The target is ribosomal protein L7Ae from Lutispora thermophila.

Target sequence: MLGMAYKAGQVVTGEDTTRNAIRKNRVKLLIIAEDASDNTKKRFINSSVYYNVPYVICLTKIEMSRSLGQKIRSVAGIIDEGIAKYLMNLVENCV

Starting binder: SSSDSGMTRKSAQYAFLLAVIKNGPGNPKAIKLNEDFLKELKKSKSPREVFDKYMAELKKIVQ

The two are predicted to dock like this:
Amino acid sequence: MLGMAYKAGQVVTGEDTTRNAIRKNRVKLLIIAEDASDNTKKRFINSSVYYNVPYVICLTKIEMSRSLGQKIRSVAGIIDEGIAKYLMNLVENCV
Amino acid sequence: SSSDSGMTRKSAQYAFLLAVIKNGPGNPKAIKLNEDFLKELKKSKSPREVFDKYMAELKKIVQ
Repeated sequence: MLGMAYKAGQVVTGEDTTRNAIRKNRVKLLIIAEDASDNTKKRFINSSVYYNVPYVICLTKIEMSRSLGQKIRSVAGIIDEGIAKYLMNLVENCV
Repeated sequence: SSSDSGMTRKSAQYAFLLAVIKNGPGNPKAIKLNEDFLKELKKSKSPREVFDKYMAELKKIVQ
């Protein structure tokens, strides 16, 4: 786990950047904000299904922006497989 | 605090790890801070309060 936060560039954000990363098979987990527009949700869910990228609907746009910077963010892509697996397992391990 | 927006333990874990990755990549203090955050989060009834506390600590580390 400690090594997963070791490198820069393990998260992308912004709609265009994240869409490109999905198409290039770089995204291992897609996070879509709970209050993203219906159009944004549809576009990114469709992309995730087409490219076989797991996704979660989690965080508000405000919460995401606090984590990633001060710009409003609707989506984030996790690049690192280890970090992605860790995040995906959190729902199952609430102990 | 004002946690009526429904921040959950899952949301707090996602949000804080994103913050660590974005703001403190490779910083041992930020990595350790995430470990401490997870321990406190498991014990707390207020994910939002723990998240706010640890975001403030992260800012001190990555300045």

Every gain, loss or tie described here is a computational estimate, as is every structure, and none has been measured.

Round 1 mutates the binder's methionine 55 to tyrosine, in helix 3, where the methionine only grazes target Arg66. The mutation is computed to be unfavorable, so the starting design remains the current lead. Tyr55 gains a hydrogen bond to the backbone of Arg66, and the contacts do not explain why the design still loses ground.

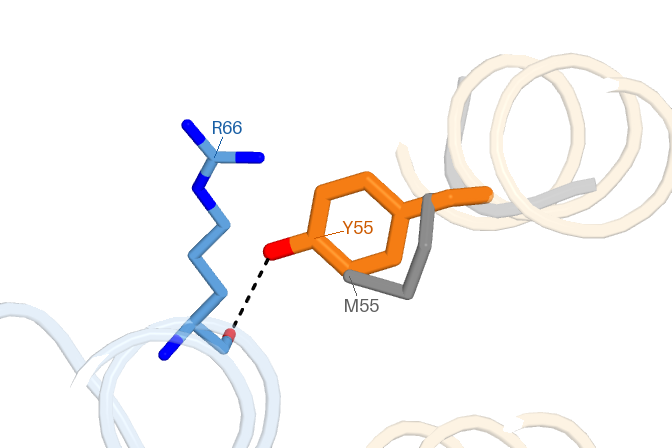
Methionine 55 to tyrosine beside target Arg66, with the old side chain in gray, the new one in orange and the target in blue. These views use one predicted model apiece and draw its polar contacts as dashes; the description keeps to bonds found in a majority of the models.

Round 2 combines tyrosine 14 to threonine with valine 20 to leucine, both in helix 1. Tyr14 lies against target Ile31, Val56, Cys58, Leu59, Leu87 and Leu90 and hydrogen-bonds to the Leu87 backbone, while Val20 has no consistent partner. The variant is a far poorer predicted binder and cannot be placed reliably on the target. Threonine is probably too short to fill the ring's hydrophobic pocket, though Leu20 may contribute to the loss.

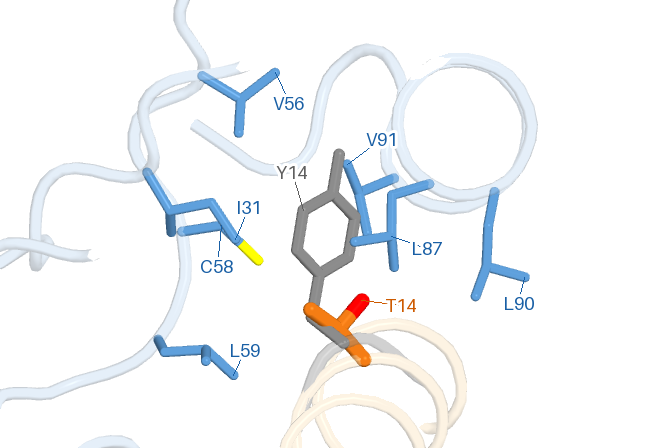
Tyrosine 14 to threonine among target Ile31, Val56, Cys58, Leu59, Leu87 and Leu90.

Round 3 changes alanine 19 to glutamine in helix 1 and the binder's isoleucine 31 to valine in helix 2. The original residues touch target Ser67 and Leu2, respectively. Together the mutations are computed to be strongly unfavorable, and no dependable binding geometry emerges. Glutamine may crowd a close approach to Ser67, but its effect cannot be separated from the valine's.

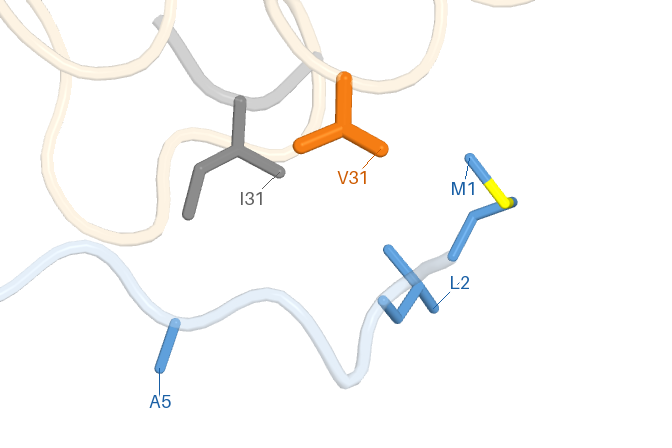
Isoleucine 31 to valine near target Met1, Leu2 and Ala5.

Round 4 pairs isoleucine 21 to leucine with glycine 24 to alanine. Ile21, in helix 1, contacts target Val11 and Ile83, whereas Gly24 in the following loop makes no lasting contact. This design is a better predicted binder and becomes the current lead. Leu21 meets target Tyr6 and Ile83, Ala24 finds no partner, and binder Lys10 loses its contact with target Cys58. Leucine's shape may suit this patch better, or alanine may steady the loop.

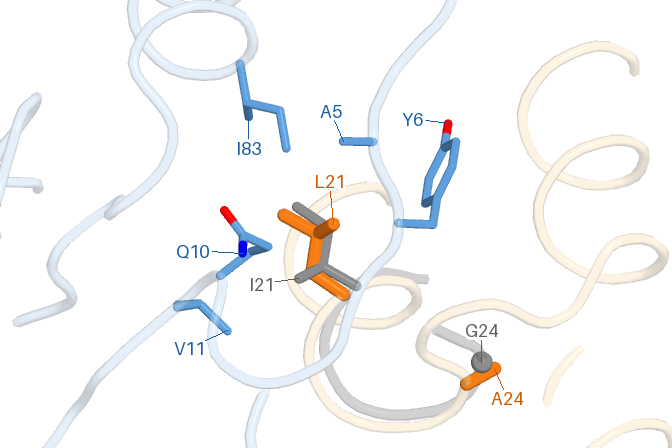
Isoleucine 21 to leucine and glycine 24 to alanine, with target Tyr6, Val11 and Ile83.

Round 5 makes leucine 38 to valine in helix 2 and lysine 45 to aspartate in the loop after it. Leu38 just brushes target Tyr86, and Lys45 has no stable contact with the target. The pair is computed to be favorable, and both mutations are carried forward. Neither new residue engages the target any more than before. Elsewhere, binder Lys10 picks up target Leu90 and binder Leu18 loses target Val11, which leaves the gain without a clear explanation.

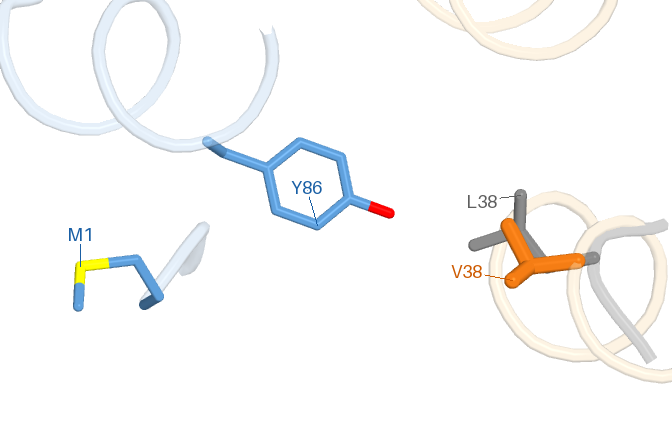
Leucine 38 to valine near target Met1 and Tyr86.

Round 6 introduces leucine 18 to glutamate and valine 20 to proline in helix 1. In the current lead, Leu18 rests against target Ile31 and Leu68, and Val20 against target Tyr6. The result is a much poorer predicted binder, with no trustworthy placement. Either mutation could be responsible, since glutamate brings a charge to a greasy surface and proline interrupts a helix's backbone hydrogen bonds.

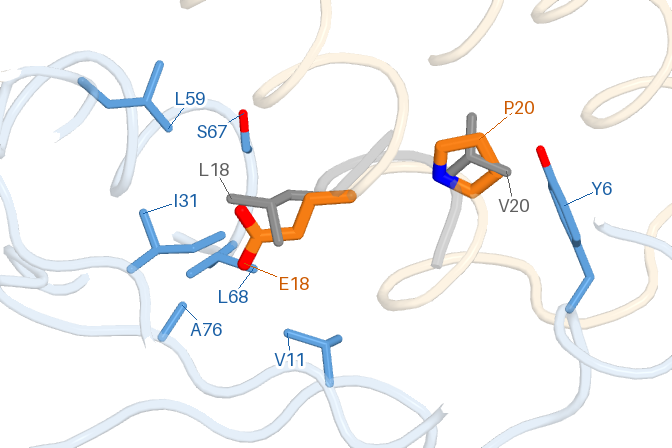
Leucine 18 to glutamate and valine 20 to proline, laid onto the earlier design's pose, with target Tyr6, Ile31 and Leu68.

Round 7 tries leucine 21 to histidine alone. Leu21 now sits among target Tyr6, Val11 and Ile83. The swap is computed to be highly unfavorable. The modelled complex becomes uncertain, plausibly because a polar imidazole ring fits badly into a largely nonpolar site.

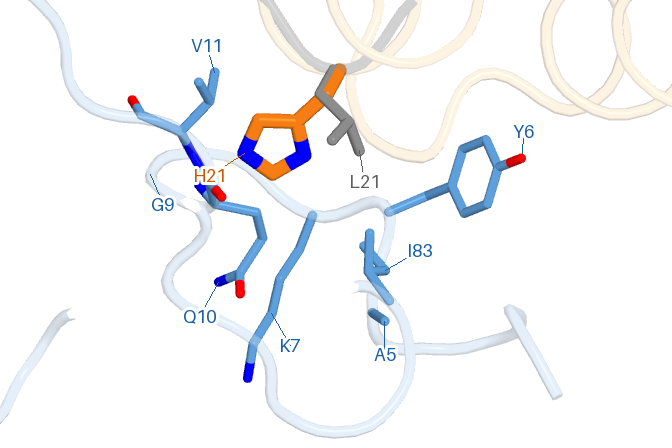
Leucine 21 to histidine, superimposed on the earlier design's pose, with target Tyr6, Val11 and Ile83.

Round 8 takes the same residue, with the same partners, from leucine 21 to isoleucine, restoring the original side chain. This is a far poorer predicted binder than the current lead. Ile21 keeps target Val11 and Ile83 but misses Tyr6. Binder Leu17 also loses target Tyr6 and binder Lys10 loses target Leu90, although binder Lys22 gains target Val11. The two side chains are isomers, so the position of the branch seems to matter, which suggests that Leu21 contributes to the gain in round 4.

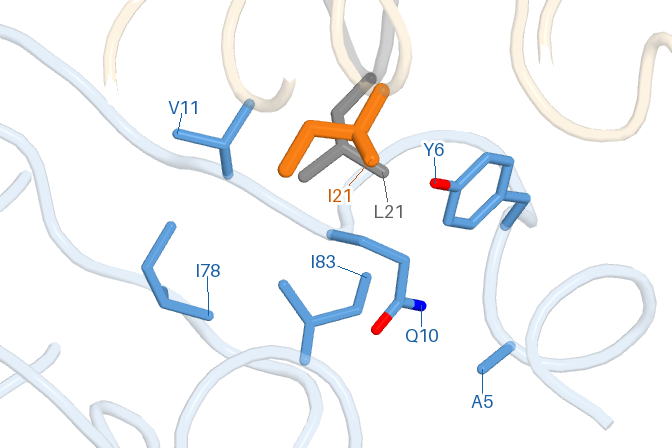
Leucine 21 to isoleucine among target Tyr6, Val11, Ile78 and Ile83.

Round 9 changes glutamine 13 to methionine and alanine 15 to phenylalanine in helix 1. Gln13 touches target Leu90, while Ala15 lies against target Leu59 and hydrogen-bonds through its backbone to target Ser67. The combination is computed to be very unfavorable and yields no reliable bound structure. A phenyl ring in place of a methyl group could prop the helix away from the target, though the methionine is not ruled out.

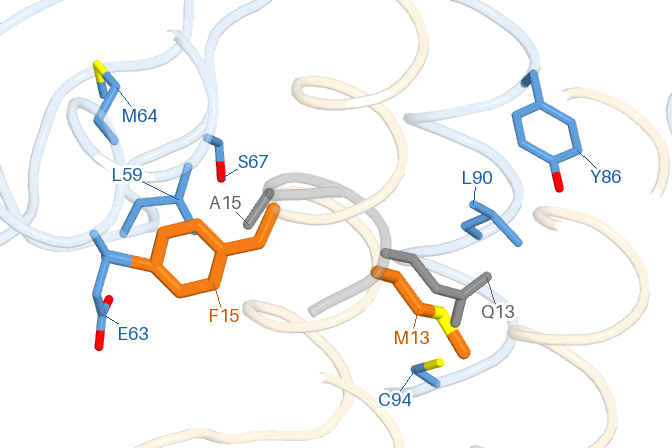
Alanine 15 to phenylalanine and glutamine 13 to methionine, with target Leu59, Ser67, Tyr86 and Leu90.

Round 10 couples leucine 18 to isoleucine with lysine 22 to proline. Both helix 1 residues contact target Leu68, and Leu18 also reaches target Ile31. A much poorer predicted binder results, and its position on the target is unresolved. Proline may distort the end of the helix, and the beta-branched isoleucine may fit less comfortably than leucine.

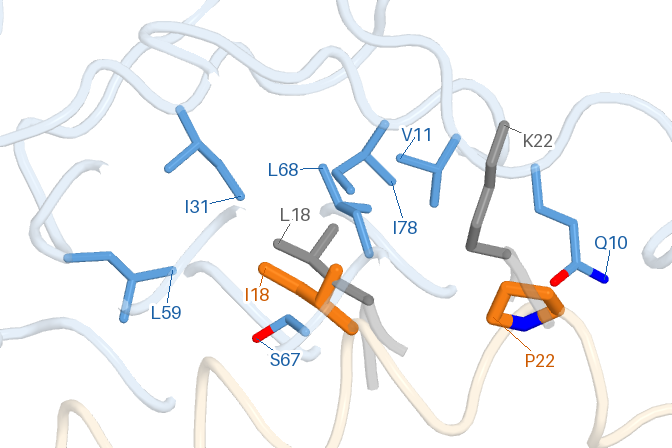
Leucine 18 to isoleucine and lysine 22 to proline near target Val11, Ile31 and Leu68.

Round 11 mutates the binder's isoleucine 31 to glutamate, at a helix 2 position that now leans on target Tyr6. The mutation is computed to be about neutral and is not kept. Glu31 still lies against Tyr6 and adds a hydrogen bond to its backbone, while binder Lys22 gains target Val11. The cost of stripping water from the carboxylate may cancel the benefit of the new bond.

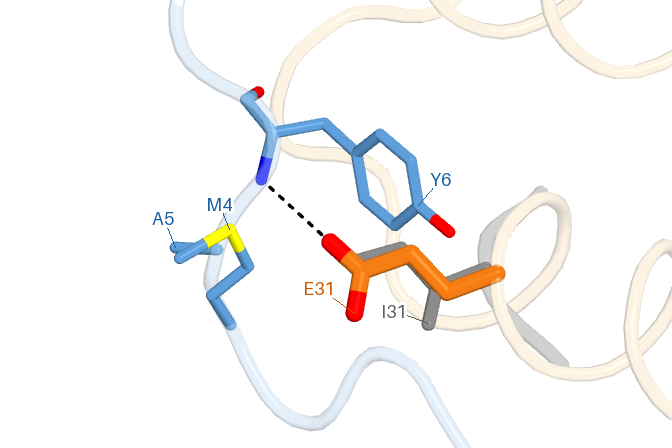
Isoleucine 31 to glutamate beside target Met4, Ala5 and Tyr6.

Round 12 changes proline 25 to arginine in the loop after helix 1, where the proline nestles against target Lys7 and Ala8. The variant is a far poorer predicted binder. Arg25 only skims target Tyr6 and Ala8, and binder Asn23 loses its hydrogen bond to the backbone of target Ser67. Proline's rigid ring probably holds the loop in a shape that a flexible arginine cannot maintain.

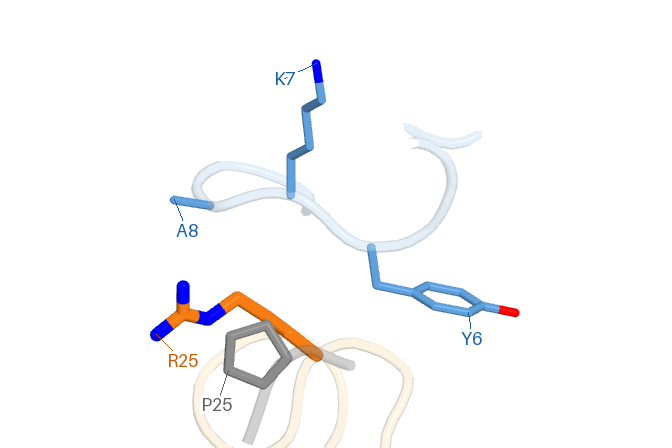
Proline 25 to arginine next to target Tyr6, Lys7 and Ala8.

Round 13 tests tyrosine 14 to tryptophan. Tyr14 still occupies the pocket formed by target Ile31, Val56, Cys58, Leu59, Leu87 and Leu90, with its hydrogen bond to the Leu87 backbone. The mutation is computed to be strongly unfavorable, leaving no convincing docked arrangement. Being aromatic is apparently not enough: the indole is bulkier, differently shaped and lacks tyrosine's hydroxyl.

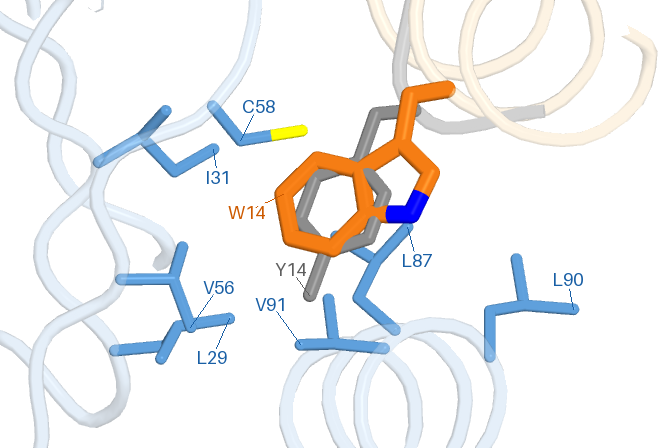
Tyrosine 14 to tryptophan among target Leu29, Ile31, Val56, Cys58, Leu87 and Leu90.

Round 14 brings arginine 9 to histidine and leucine 18 to methionine, both in helix 1. Arg9 has no regular partner, and Leu18 contacts target Ile31 and Leu68. Predicted binding is essentially unchanged, so the current lead stands. His9 makes no lasting contact, Met18 keeps both of leucine's partners, and binder Ser11 gains target Leu59. A flexible hydrophobic chain seems able to stand in for leucine here.

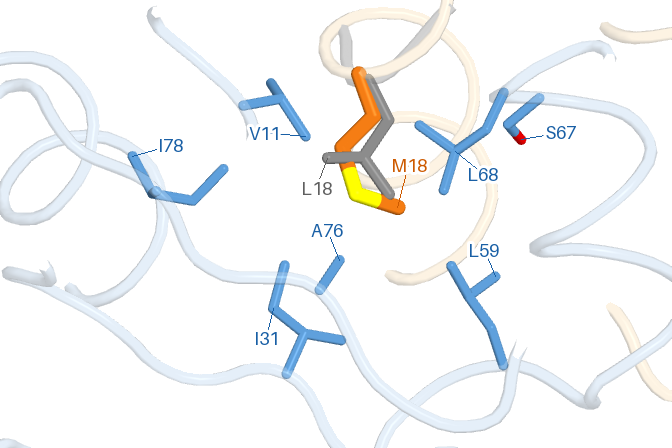
Leucine 18 to methionine with target Val11, Ile31, Leu59 and Leu68.

Round 15 turns glycine 26 to tyrosine. This loop glycine forms a backbone-to-backbone hydrogen bond with target Tyr6. The design is a poorer predicted binder. Tyr26 spreads over target Tyr6, Lys7 and Ala8 and bonds to the Ala8 backbone, but the original hydrogen bond is gone. Glycine may allow a backbone geometry that is worth more than the added surface.

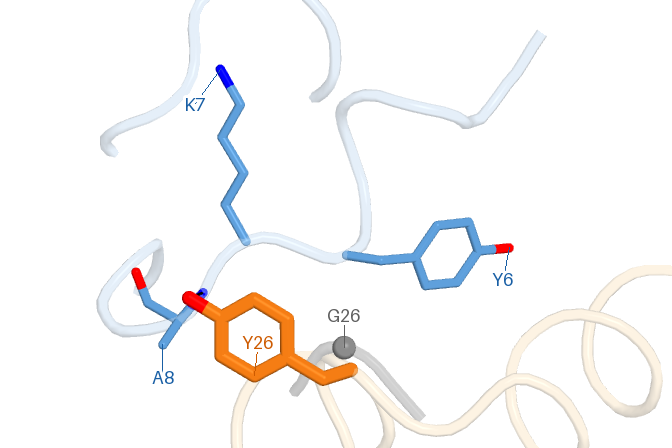
Glycine 26 to tyrosine alongside target Tyr6, Lys7 and Ala8.

Round 16 mutates asparagine 34 to histidine in helix 2, where the asparagine makes only glancing contact with target Leu2 and Tyr6. This mutation is computed to be favorable and joins the current lead. His34 hydrogen-bonds to Tyr6, perhaps because the ring carries a polar nitrogen a little farther out. Other shifts may help too: binder Gln13 bonds to target Tyr86, and binder Tyr14 and Leu18 reach target Leu29 and Val11, respectively, although binder Leu17 loses target Tyr6.

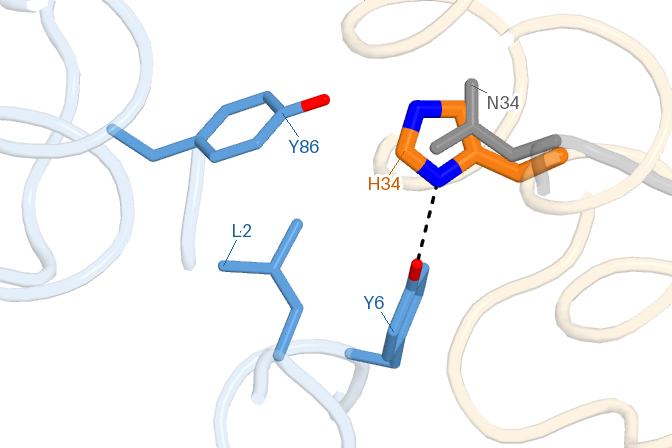
Asparagine 34 to histidine near target Leu2, Tyr6 and Tyr86.

Round 17 combines tyrosine 14 to glycine with the binder's isoleucine 31 to phenylalanine. Tyr14 fills its hydrophobic pocket, now including target Leu29, and binder Ile31 touches target Tyr6. The variant is a much poorer predicted binder, with no well-defined complex. Emptying the pocket and putting a flexible glycine in the helix is the likely cause, though the phenylalanine is not tested alone.

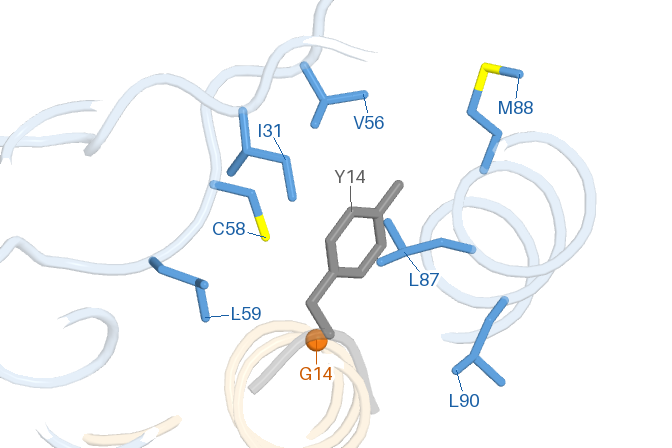
Tyrosine 14 to glycine among target Ile31, Val56, Cys58, Leu59, Leu87 and Leu90.

The best design overall comes from round 16 and is a far better predicted binder than the start, with a confidently modelled interface. It carries isoleucine 21 to leucine, glycine 24 to alanine, asparagine 34 to histidine, leucine 38 to valine and lysine 45 to aspartate.

Final binder: SSSDSGMTRKSAQYAFLLAVLKNAPGNPKAIKLHEDFVKELKKSDSPREVFDKYMAELKKIVQ

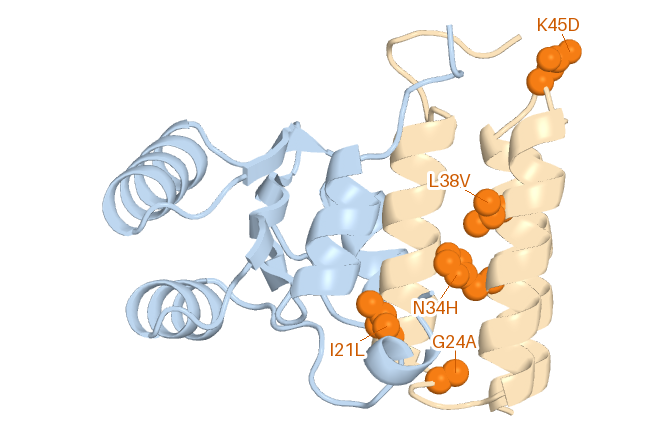
The whole final complex, with the target in pale blue, the binder in pale orange and the side chains that differ from the start as orange spheres.

For this target, the predictions favor a binder whose first helix presents a closely fitted hydrophobic face. Tyrosine at position 14 fills the pocket around target Ile31, Val56 and Leu87, and every variant that replaces it fares much worse. Position 21 wants leucine, rather than isoleucine or histidine, against target Tyr6, Val11 and Ile83. Position 18 accepts leucine or methionine, and Leu17 extends the face toward target Tyr86 and Leu87. Positions 15 and 19, close to target Ser67, are probably best kept small, although that evidence comes from paired mutations.

Around this core, the predictions favor Pro25 and Gly26 in the binder loop that follows target Tyr6 through Ala8, and histidine at position 34 as a hydrogen-bond partner for Tyr6. Binder position 31 is more forgiving, taking either isoleucine or glutamate. Helix 3 meets target Arg66 through Phe51 and a salt bridge from Asp52, and target Glu63 through Arg48, though none of these is tested by mutation. The changes to avoid appear to be prolines within helix 1, polar or charged groups at positions 18 and 21, and extra bulk where the fit is already close. A new hydrogen bond does not by itself justify a mutation, since tyrosines at positions 26 and 55 each make one and still lower predicted binding.